Changes to a nanobody against a bacterial FlgD/Vpr Ig-like domain

The target is a bacterial FlgD/Vpr Ig-like domain-containing protein: MKNYPNPFNPSTTISYTLPEASTVRLTIYNILGQQVRTLINNRQAAGIHAVQWDGHDDAGRSVASGLYFYRLTAGEFTQTQKMLLLK

The starting nanobody, numbered sequentially along its chain, is: QVQLVESGGGLVQAGGSLRLSCAASGNILWIRGWGWYRQTPGSQRELVATIEYSPITGAGNTNYVDSVKGRFTISGDNAKNTVYLQMSSLKPEDTAVYYCNLKAIPEDDIKLYDYWGQGTQVTVSS

Predicted complex (target, then binder):
């Protein structure tokens, strides 16, 4: 799992591969561990997926420049990566 | 599970040099910063040096206690999960147990934790 571009302003594409159909949750967190945005919370087929984050929180507000983490959960699988927003 | 192991301590004559190392095991998502602290019997643990990293630029910002400025240098190699303390012009008053500190977010929990090593003895003879 990775995002491109990185650093980004204000949009990046997160790409991942599912080996089998799974219920997927993809969530963005800030450096304080607070949830910023939920991008995916549904069932997805096996294969390659891409989703864009536009640098906005769940309330639709633009977030500040800084370090963010994205966590993918698919069944029992969990992976976390970091990304850098530079406005 | 993150664990810290210090090394490089020992006995040295006044005016000598030592390099302390501290390596973190385990999976770390992001390193906020490192610190070196020291303690003598009967005293509280004292800050010696810190390095903290900007989450935006990645630049390290160092801070030292006045008594070691110009003699000690903290540096990090975050690709190796390791911090160093280069100690030069050592004095008997530098004799202490030196502790490594790591402020980091581990891979399995998006939360900032403080980790501490068990300490390494530095003894400076006159």
């Amino acid at each position: 799992m990775k995002n491109y571009p990185n650093p980004f302003n204000p949009s990046t594409t997160i790409s991942y591969t599912l080996p089998e159909a799974s219920t997927v949750r993809l969530t963005i967190y800030n450096i304080l561990g607070q949830q910023v945005r939920t991008l995916i919370n549904n069932r997805q087929a096996a294969g390659i997926h891409a989703v864009q984050w536009d640098g906005h929180d769940d309330a639709g507000r633009s977030v500040a420049s800084g370090l963010y983490f994205y966590r993918l959960t698919a069944g029992e699988f969990t992976q976390t990566q970091k990304m850098l927003l530079l406005k | 599970q993150v664990q810290l192991v210090e090394s490089g301590g020992g006995l040295v004559q006044a005016g000598g040099s030592l390099r302390l190392s501290c390596a973190a095991s385990g999976n770390i998502l992001w390193i906020r910063g490192w610190g070196w602290y020291r303690q003598t019997p009967g005293s509280q643990r004292e800050l010696v040096a810190t390095i903290e990293y900007s989450p935006i630029t990645g630049a390290g910002n160092t801070n030292y206690v006045d008594s070691v400025k110009g003699r000690f240098t903290i540096s990090g190699d975050n690709a190796k999960n390791t911090v160093y303390l280069q100690m030069s012009s050592l004095k008997p008053e530098d004799t202490a147990v030196y502790y490594c500190n790591l402020k980091a977010i581990p891979e399995d929990d998006i939360k900032l934790y403080d980790y501490w090593g068990q300490g390494t003895q530095v003894t400076v003879s006159s």

Every structure and outcome here is a computed prediction, and no binding was measured.

Q: After P55L/P106L/E107F, how well is the nanobody predicted to bind?

A: Less well than the starting design, which remains the baseline. In CDR2, P55 rests against target I31 and L67, whereas leucine keeps only L67. In CDR3, position 106 makes no lasting contact either way, while F107 meets target T80 and hydrogen bonds through its backbone to target R71. Binder I56 and I110 also gain contacts. Losing target I31 may outweigh these gains, but the contacts do not settle it.

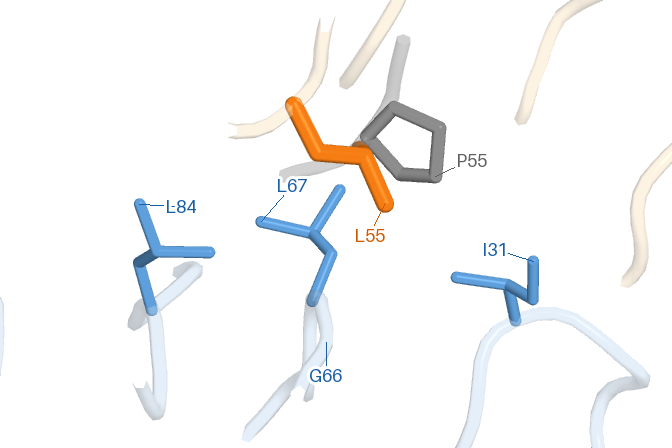
P55L beside target I31, G66, L67 and L84, with the old side chain gray, the new one orange and target residues blue. The close-ups each come from a single predicted structure, whose polar contacts are dashed; the text counts only contacts that most of the models share.

Q: Is L29F/I56G expected to strengthen or weaken the complex?

A: It is predicted to weaken it greatly, with no reliable placement on the target. In the baseline, CDR1 residue L29 lies against target strand residues F69 and T80, and CDR2 residue I56 grazes target S65, G66, L84 and L86. A rigid ring may fit poorly in place of leucine, or glycine may loosen CDR2.

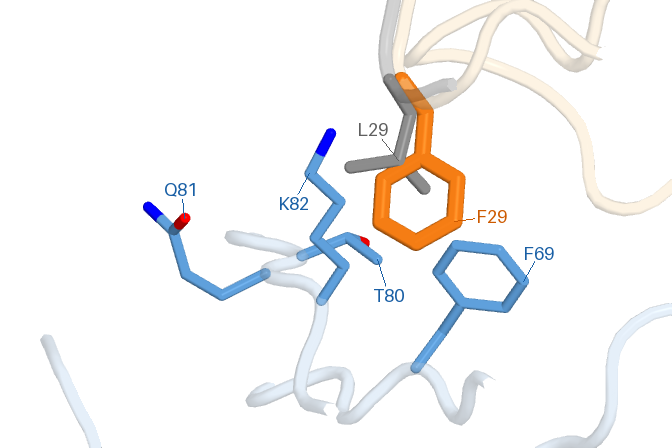
L29F, laid onto the baseline pose, with target F69, T80, Q81 and K82.

Q: What is the predicted binding consequence of R32H/P55E?

A: Improvement. R32 in CDR1 has no stable contact, but histidine sits against target I31 and hydrogen bonds to its backbone. E55 keeps proline's contacts, adds target G66 and hydrogen bonds to the backbone of target L67. Binder I56 settles against target G66 and L86, while I110 leaves target F69 and T80. Polar partners for the exposed target backbone plausibly explain the gain, though neither change can be credited alone. This variant becomes the baseline.

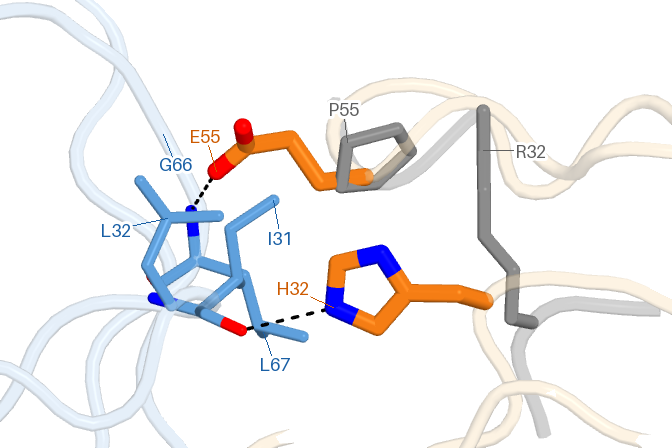
P55E and R32H with target I31, L32, G66 and L67.

Q: Would dropping L29Y/H32Y/I105S from the panel mean missing a better predicted binder?

A: No, predicted binding falls sharply and the position on the target becomes uncertain. The changes put a ring where L29 meets target F69, T80 and K82, replace the histidine bonded to target I31, and swap CDR3 residue I105, which covers target I31 and F69, for a small polar serine. Any of these could disturb the hydrophobic patch.

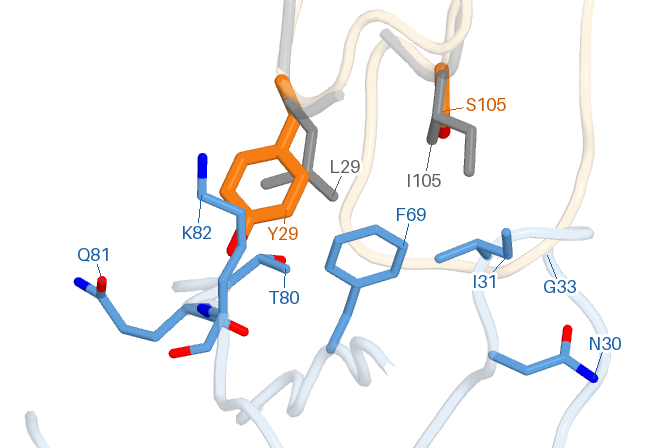
L29Y and I105S, laid onto the baseline pose, with target N30, I31, G33, F69, T80, Q81 and K82.

Q: Does W30Y/S54N make this a better binder in the prediction?

A: Yes, it does. In the baseline, CDR1 residue W30 touches target L67 and F69, and tyrosine holds both while also reaching target I31. The smaller ring may nestle better among these hydrophobic side chains. Position 54 in CDR2 has no lasting contact before or after, although an indirect effect is possible. Both changes join the baseline.

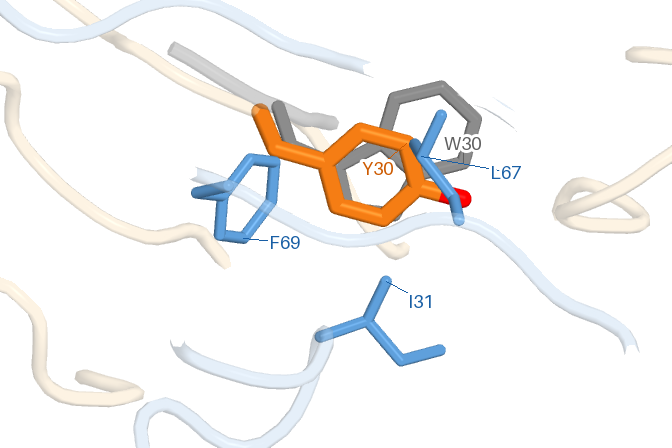
W30Y with target I31, L67 and F69.

Q: Could L29K/Y30M boost the predicted affinity?

A: No, it likely reduces binding a great deal, and no trustworthy complex emerges. Baseline L29 touches target F69 and T80 and hydrogen bonds through its backbone to target K82. Lysine would bring a positive charge close to K82, while methionine removes the ring lying across target I31, L67 and F69. Either could be costly.

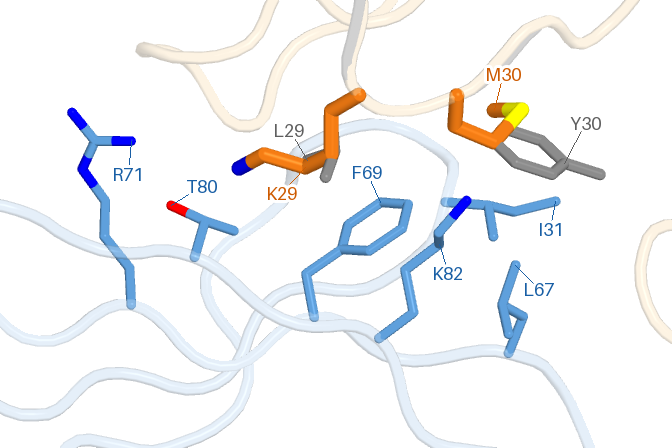
Y30M and L29K, laid onto the baseline pose, with target I31, L67, F69, R71, T80 and K82.

Q: How well is the nanobody expected to bind after E55Q/E107W?

A: Probably about as well as before, so the baseline stands. Q55 loses some contact with target L67 but retains the hydrogen bond to its backbone and still meets target I31 and G66. This suggests that the bond matters more than the negative charge. W107 preserves glutamate's link to target R71, which comes from the binder's backbone and needs no particular side chain.

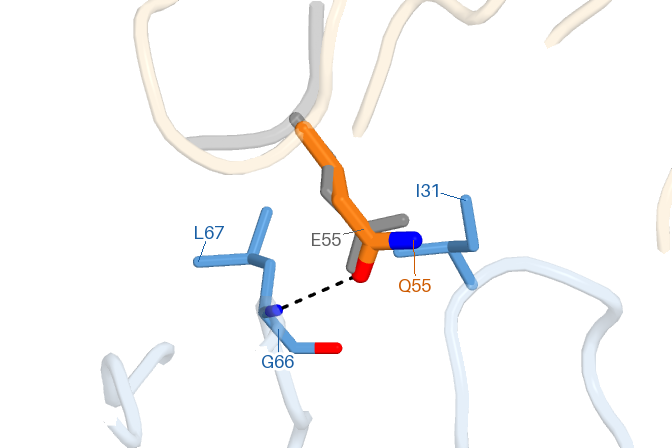
E55Q with target I31, G66 and L67.

Q: Does D108E/I110Y strengthen or weaken the modelled complex?

A: It weakens it considerably in the prediction. Position 108 in CDR3 only brushes target R71 with either acid. I110 fits against target Y29, G33 and R71, whereas tyrosine loses G33. The backbone hydrogen bonds from binder L29 to target K82 and from binder E107 to target R71 also vanish, suggesting that the bulkier ring shifts the nanobody.

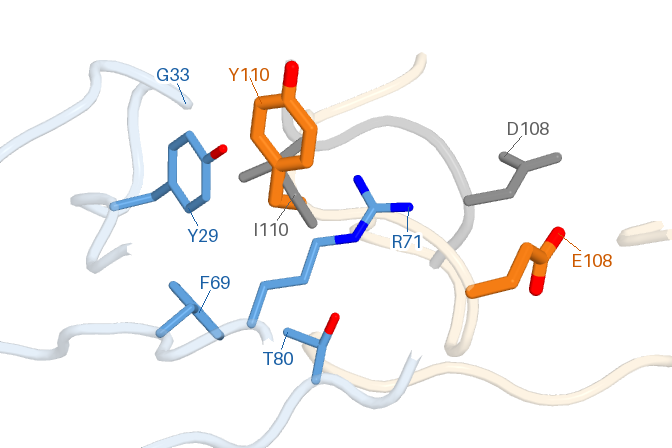
I110Y and D108E with target Y29, G33, F69, R71 and T80.

Q: What verdict describes the expected effect of H32K/E55L on binding?

A: Decline, and a large one. K32 gives up histidine's contact and hydrogen bond with target I31. L55 touches only target L67, and its hydrocarbon side chain cannot bond to the backbone there. Binder L112 in CDR3 also leaves target L32. Although I110 regains target F69, that apparently does not make up for the lost polar anchors.

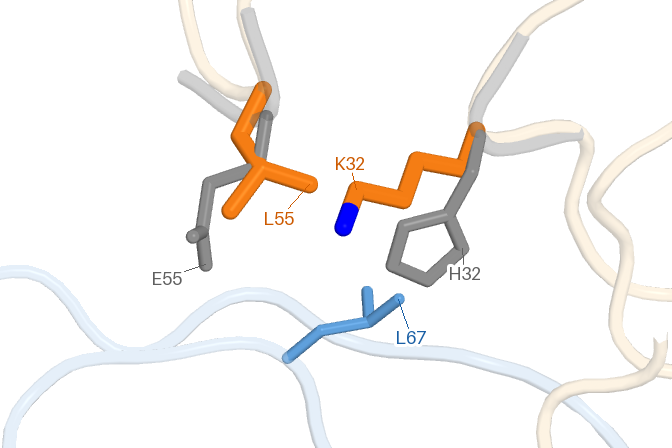
E55L and H32K with target L67, the baseline binder laid onto the new pose.

Q: If E55V/D108E/Y113S were set aside, would a better predicted binder be lost?

A: No, it is predicted to bind far less well. Short, nonpolar V55 only skims target L67 and L84, without glutamate's hydrogen bond. E108 stays marginal, and position 113 in CDR3 has no stable contact either way. Binder I110 gains target F69, but L112 loses target L32 and the unchanged H32 lets go of target I31. Position 55 may therefore help hold H32 in place.

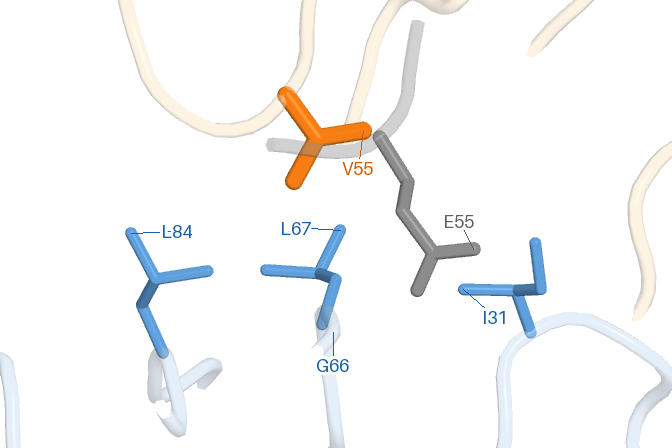
E55V with target I31, G66, L67 and L84.

Q: Is the nanobody predicted to be a better binder with I105G/D108E/I110P?

A: No, a much worse one, with no dependable binding arrangement. Glycine removes the side chain covering target I31 and F69. Proline replaces the isoleucine against target Y29, G33 and R71 and restricts the loop's backbone. Losing both CDR3 isoleucines seems a likelier cause than lengthening the peripheral acid at 108.

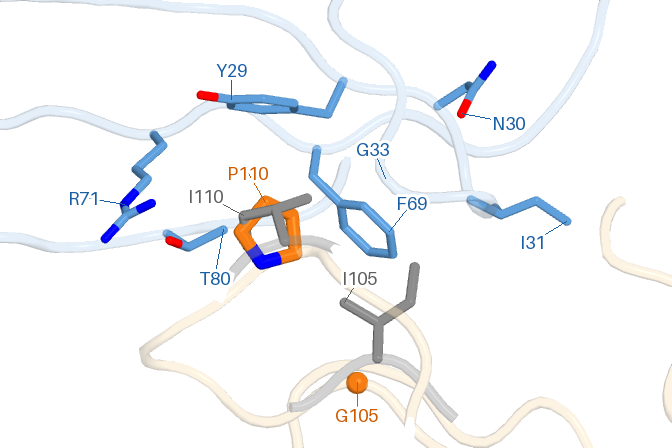
I110P and I105G with target Y29, N30, I31, G33, F69, R71 and T80.

Q: Might H32R/E55L raise the computed affinity?

A: No, it likely lowers it substantially. R32 loses histidine's hold on target I31, and L55 lies against target G66, L67 and L84 without glutamate's hydrogen bond. Binder Y30 slips off target I31 and L112 off target L32, while I110 gains target F69 and T80. Extra nonpolar contact again seems a poor substitute for bonds to the target backbone.

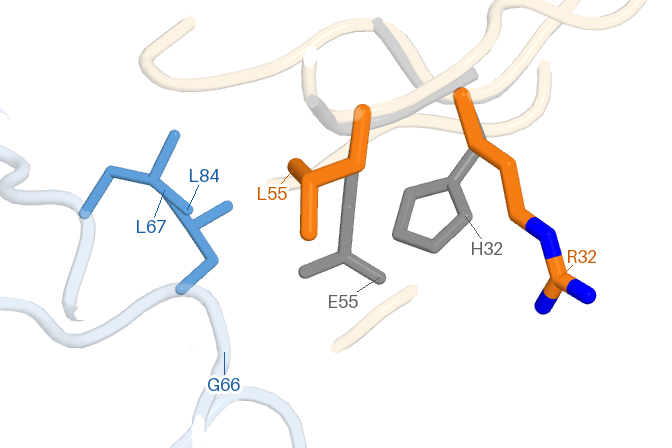
E55L and H32R with target G66, L67 and L84, the baseline binder laid onto the new pose.

Q: With E52K/E107L/D108E, how well is the nanobody likely to bind?

A: Probably better than before, and this variant becomes the baseline. The contacts do not reveal why. Position 52 in CDR2 still has no lasting contact, L107 keeps the backbone hydrogen bond to target R71, and E108 just grazes R71, as aspartate does. Altered charge or loop shape might contribute. The result also suggests that D108E is not the main problem in the earlier variants carrying it.

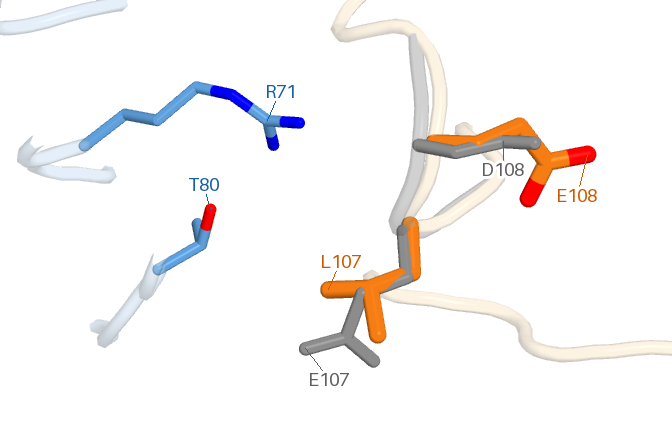
E107L and D108E with target R71 and T80.

Q: Is the complex predicted to be stronger or weaker with Y30W/I110F/K111H?

A: Much weaker, according to the prediction. W30 touches the same target residues as tyrosine, and position 111 in CDR3 only brushes target G33 either way. F110 keeps isoleucine's contacts and adds target F69, but binder I105 loses F69 and binder L29 loses its contact and hydrogen bond with target K82. As with tyrosine at 110, the ring may displace other parts of the interface, though reversing W30Y could also contribute.

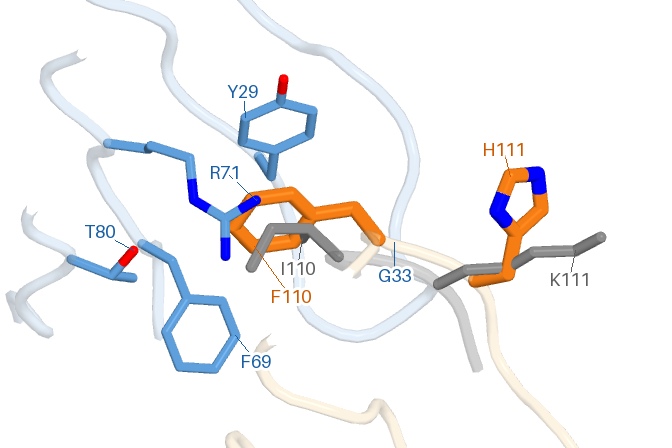
I110F and K111H with target Y29, G33, F69, R71 and T80.

Q: What is L29H/E55M predicted to do to binding?

A: Decline, steeply enough that the nanobody cannot be placed with confidence. Histidine puts a polar ring where leucine fits against target F69, T80 and K82. Methionine has roughly glutamate's reach but is a poor hydrogen bond partner for the backbone of target L67. Either change could account for the result.

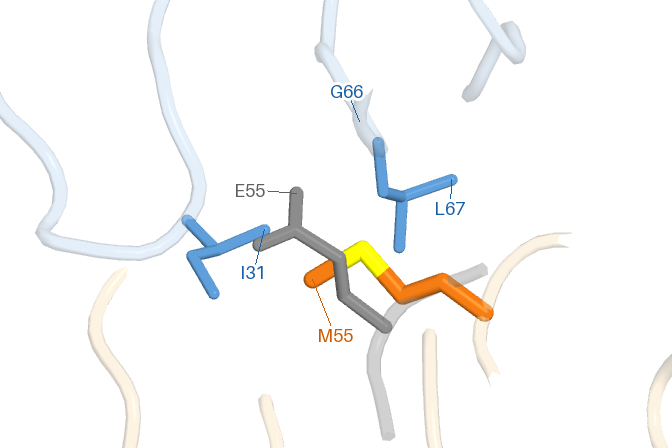
E55M with target I31, G66 and L67.

Q: Would leaving out L29W/I56Q mean overlooking a better predicted binder?

A: No, predicted binding drops heavily and no convincing complex forms. Tryptophan is probably too bulky for leucine's place against target F69, T80 and K82, while glutamine removes the hydrophobic isoleucine that meets target L86. The baseline is kept.

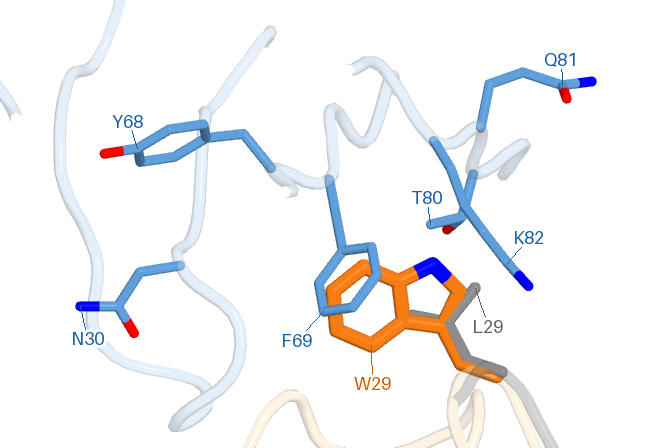
L29W, laid onto the baseline pose, with target N30, Y68, F69, T80, Q81 and K82.

The best design carries W30Y/R32H/E52K/S54N/P55E/E107L/D108E. It is predicted to bind far better than the start, with a confidently modelled interface.

Its sequence is: QVQLVESGGGLVQAGGSLRLSCAASGNILYIHGWGWYRQTPGSQRELVATIKYNEITGAGNTNYVDSVKGRFTISGDNAKNTVYLQMSSLKPEDTAVYYCNLKAIPLEDIKLYDYWGQGTQVTVSS

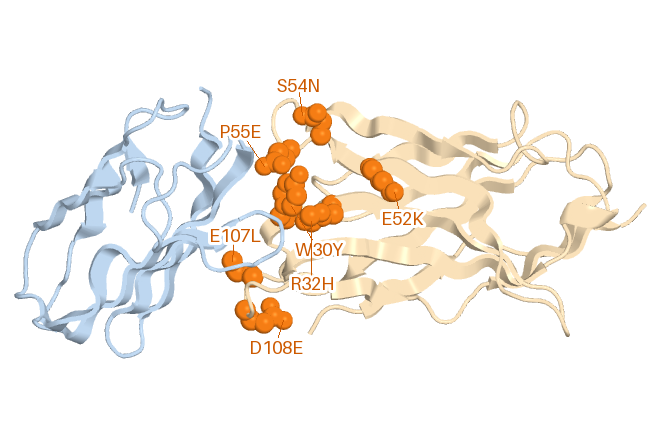
The whole final complex, with the target pale blue, the binder pale orange and side chains that differ from the start as orange spheres.

The predictions favor covering the target's hydrophobic I31, L67 and F69 with closely fitting side chains: leucine at binder position 29, tyrosine at 30 and isoleucine at 105. Around this core, they favor hydrogen bonds to the target backbone, from histidine at 32 to target I31 and from glutamate at 55 to target L67, with glutamine apparently an acceptable substitute at 55. At the edges, the best design has binder I56 against target L86, I110 against target Y29, G33 and R71, and L112 against target L32. Position 107 bonds to target R71 through its backbone and accepts varied side chains.

The predictions disfavor rings or lysine at binder position 29, lysine or arginine at 32, nonpolar side chains at 55, small residues at 105, and rings or proline at 110. Every variant combines several changes, so these preferences are inferred from recurring patterns.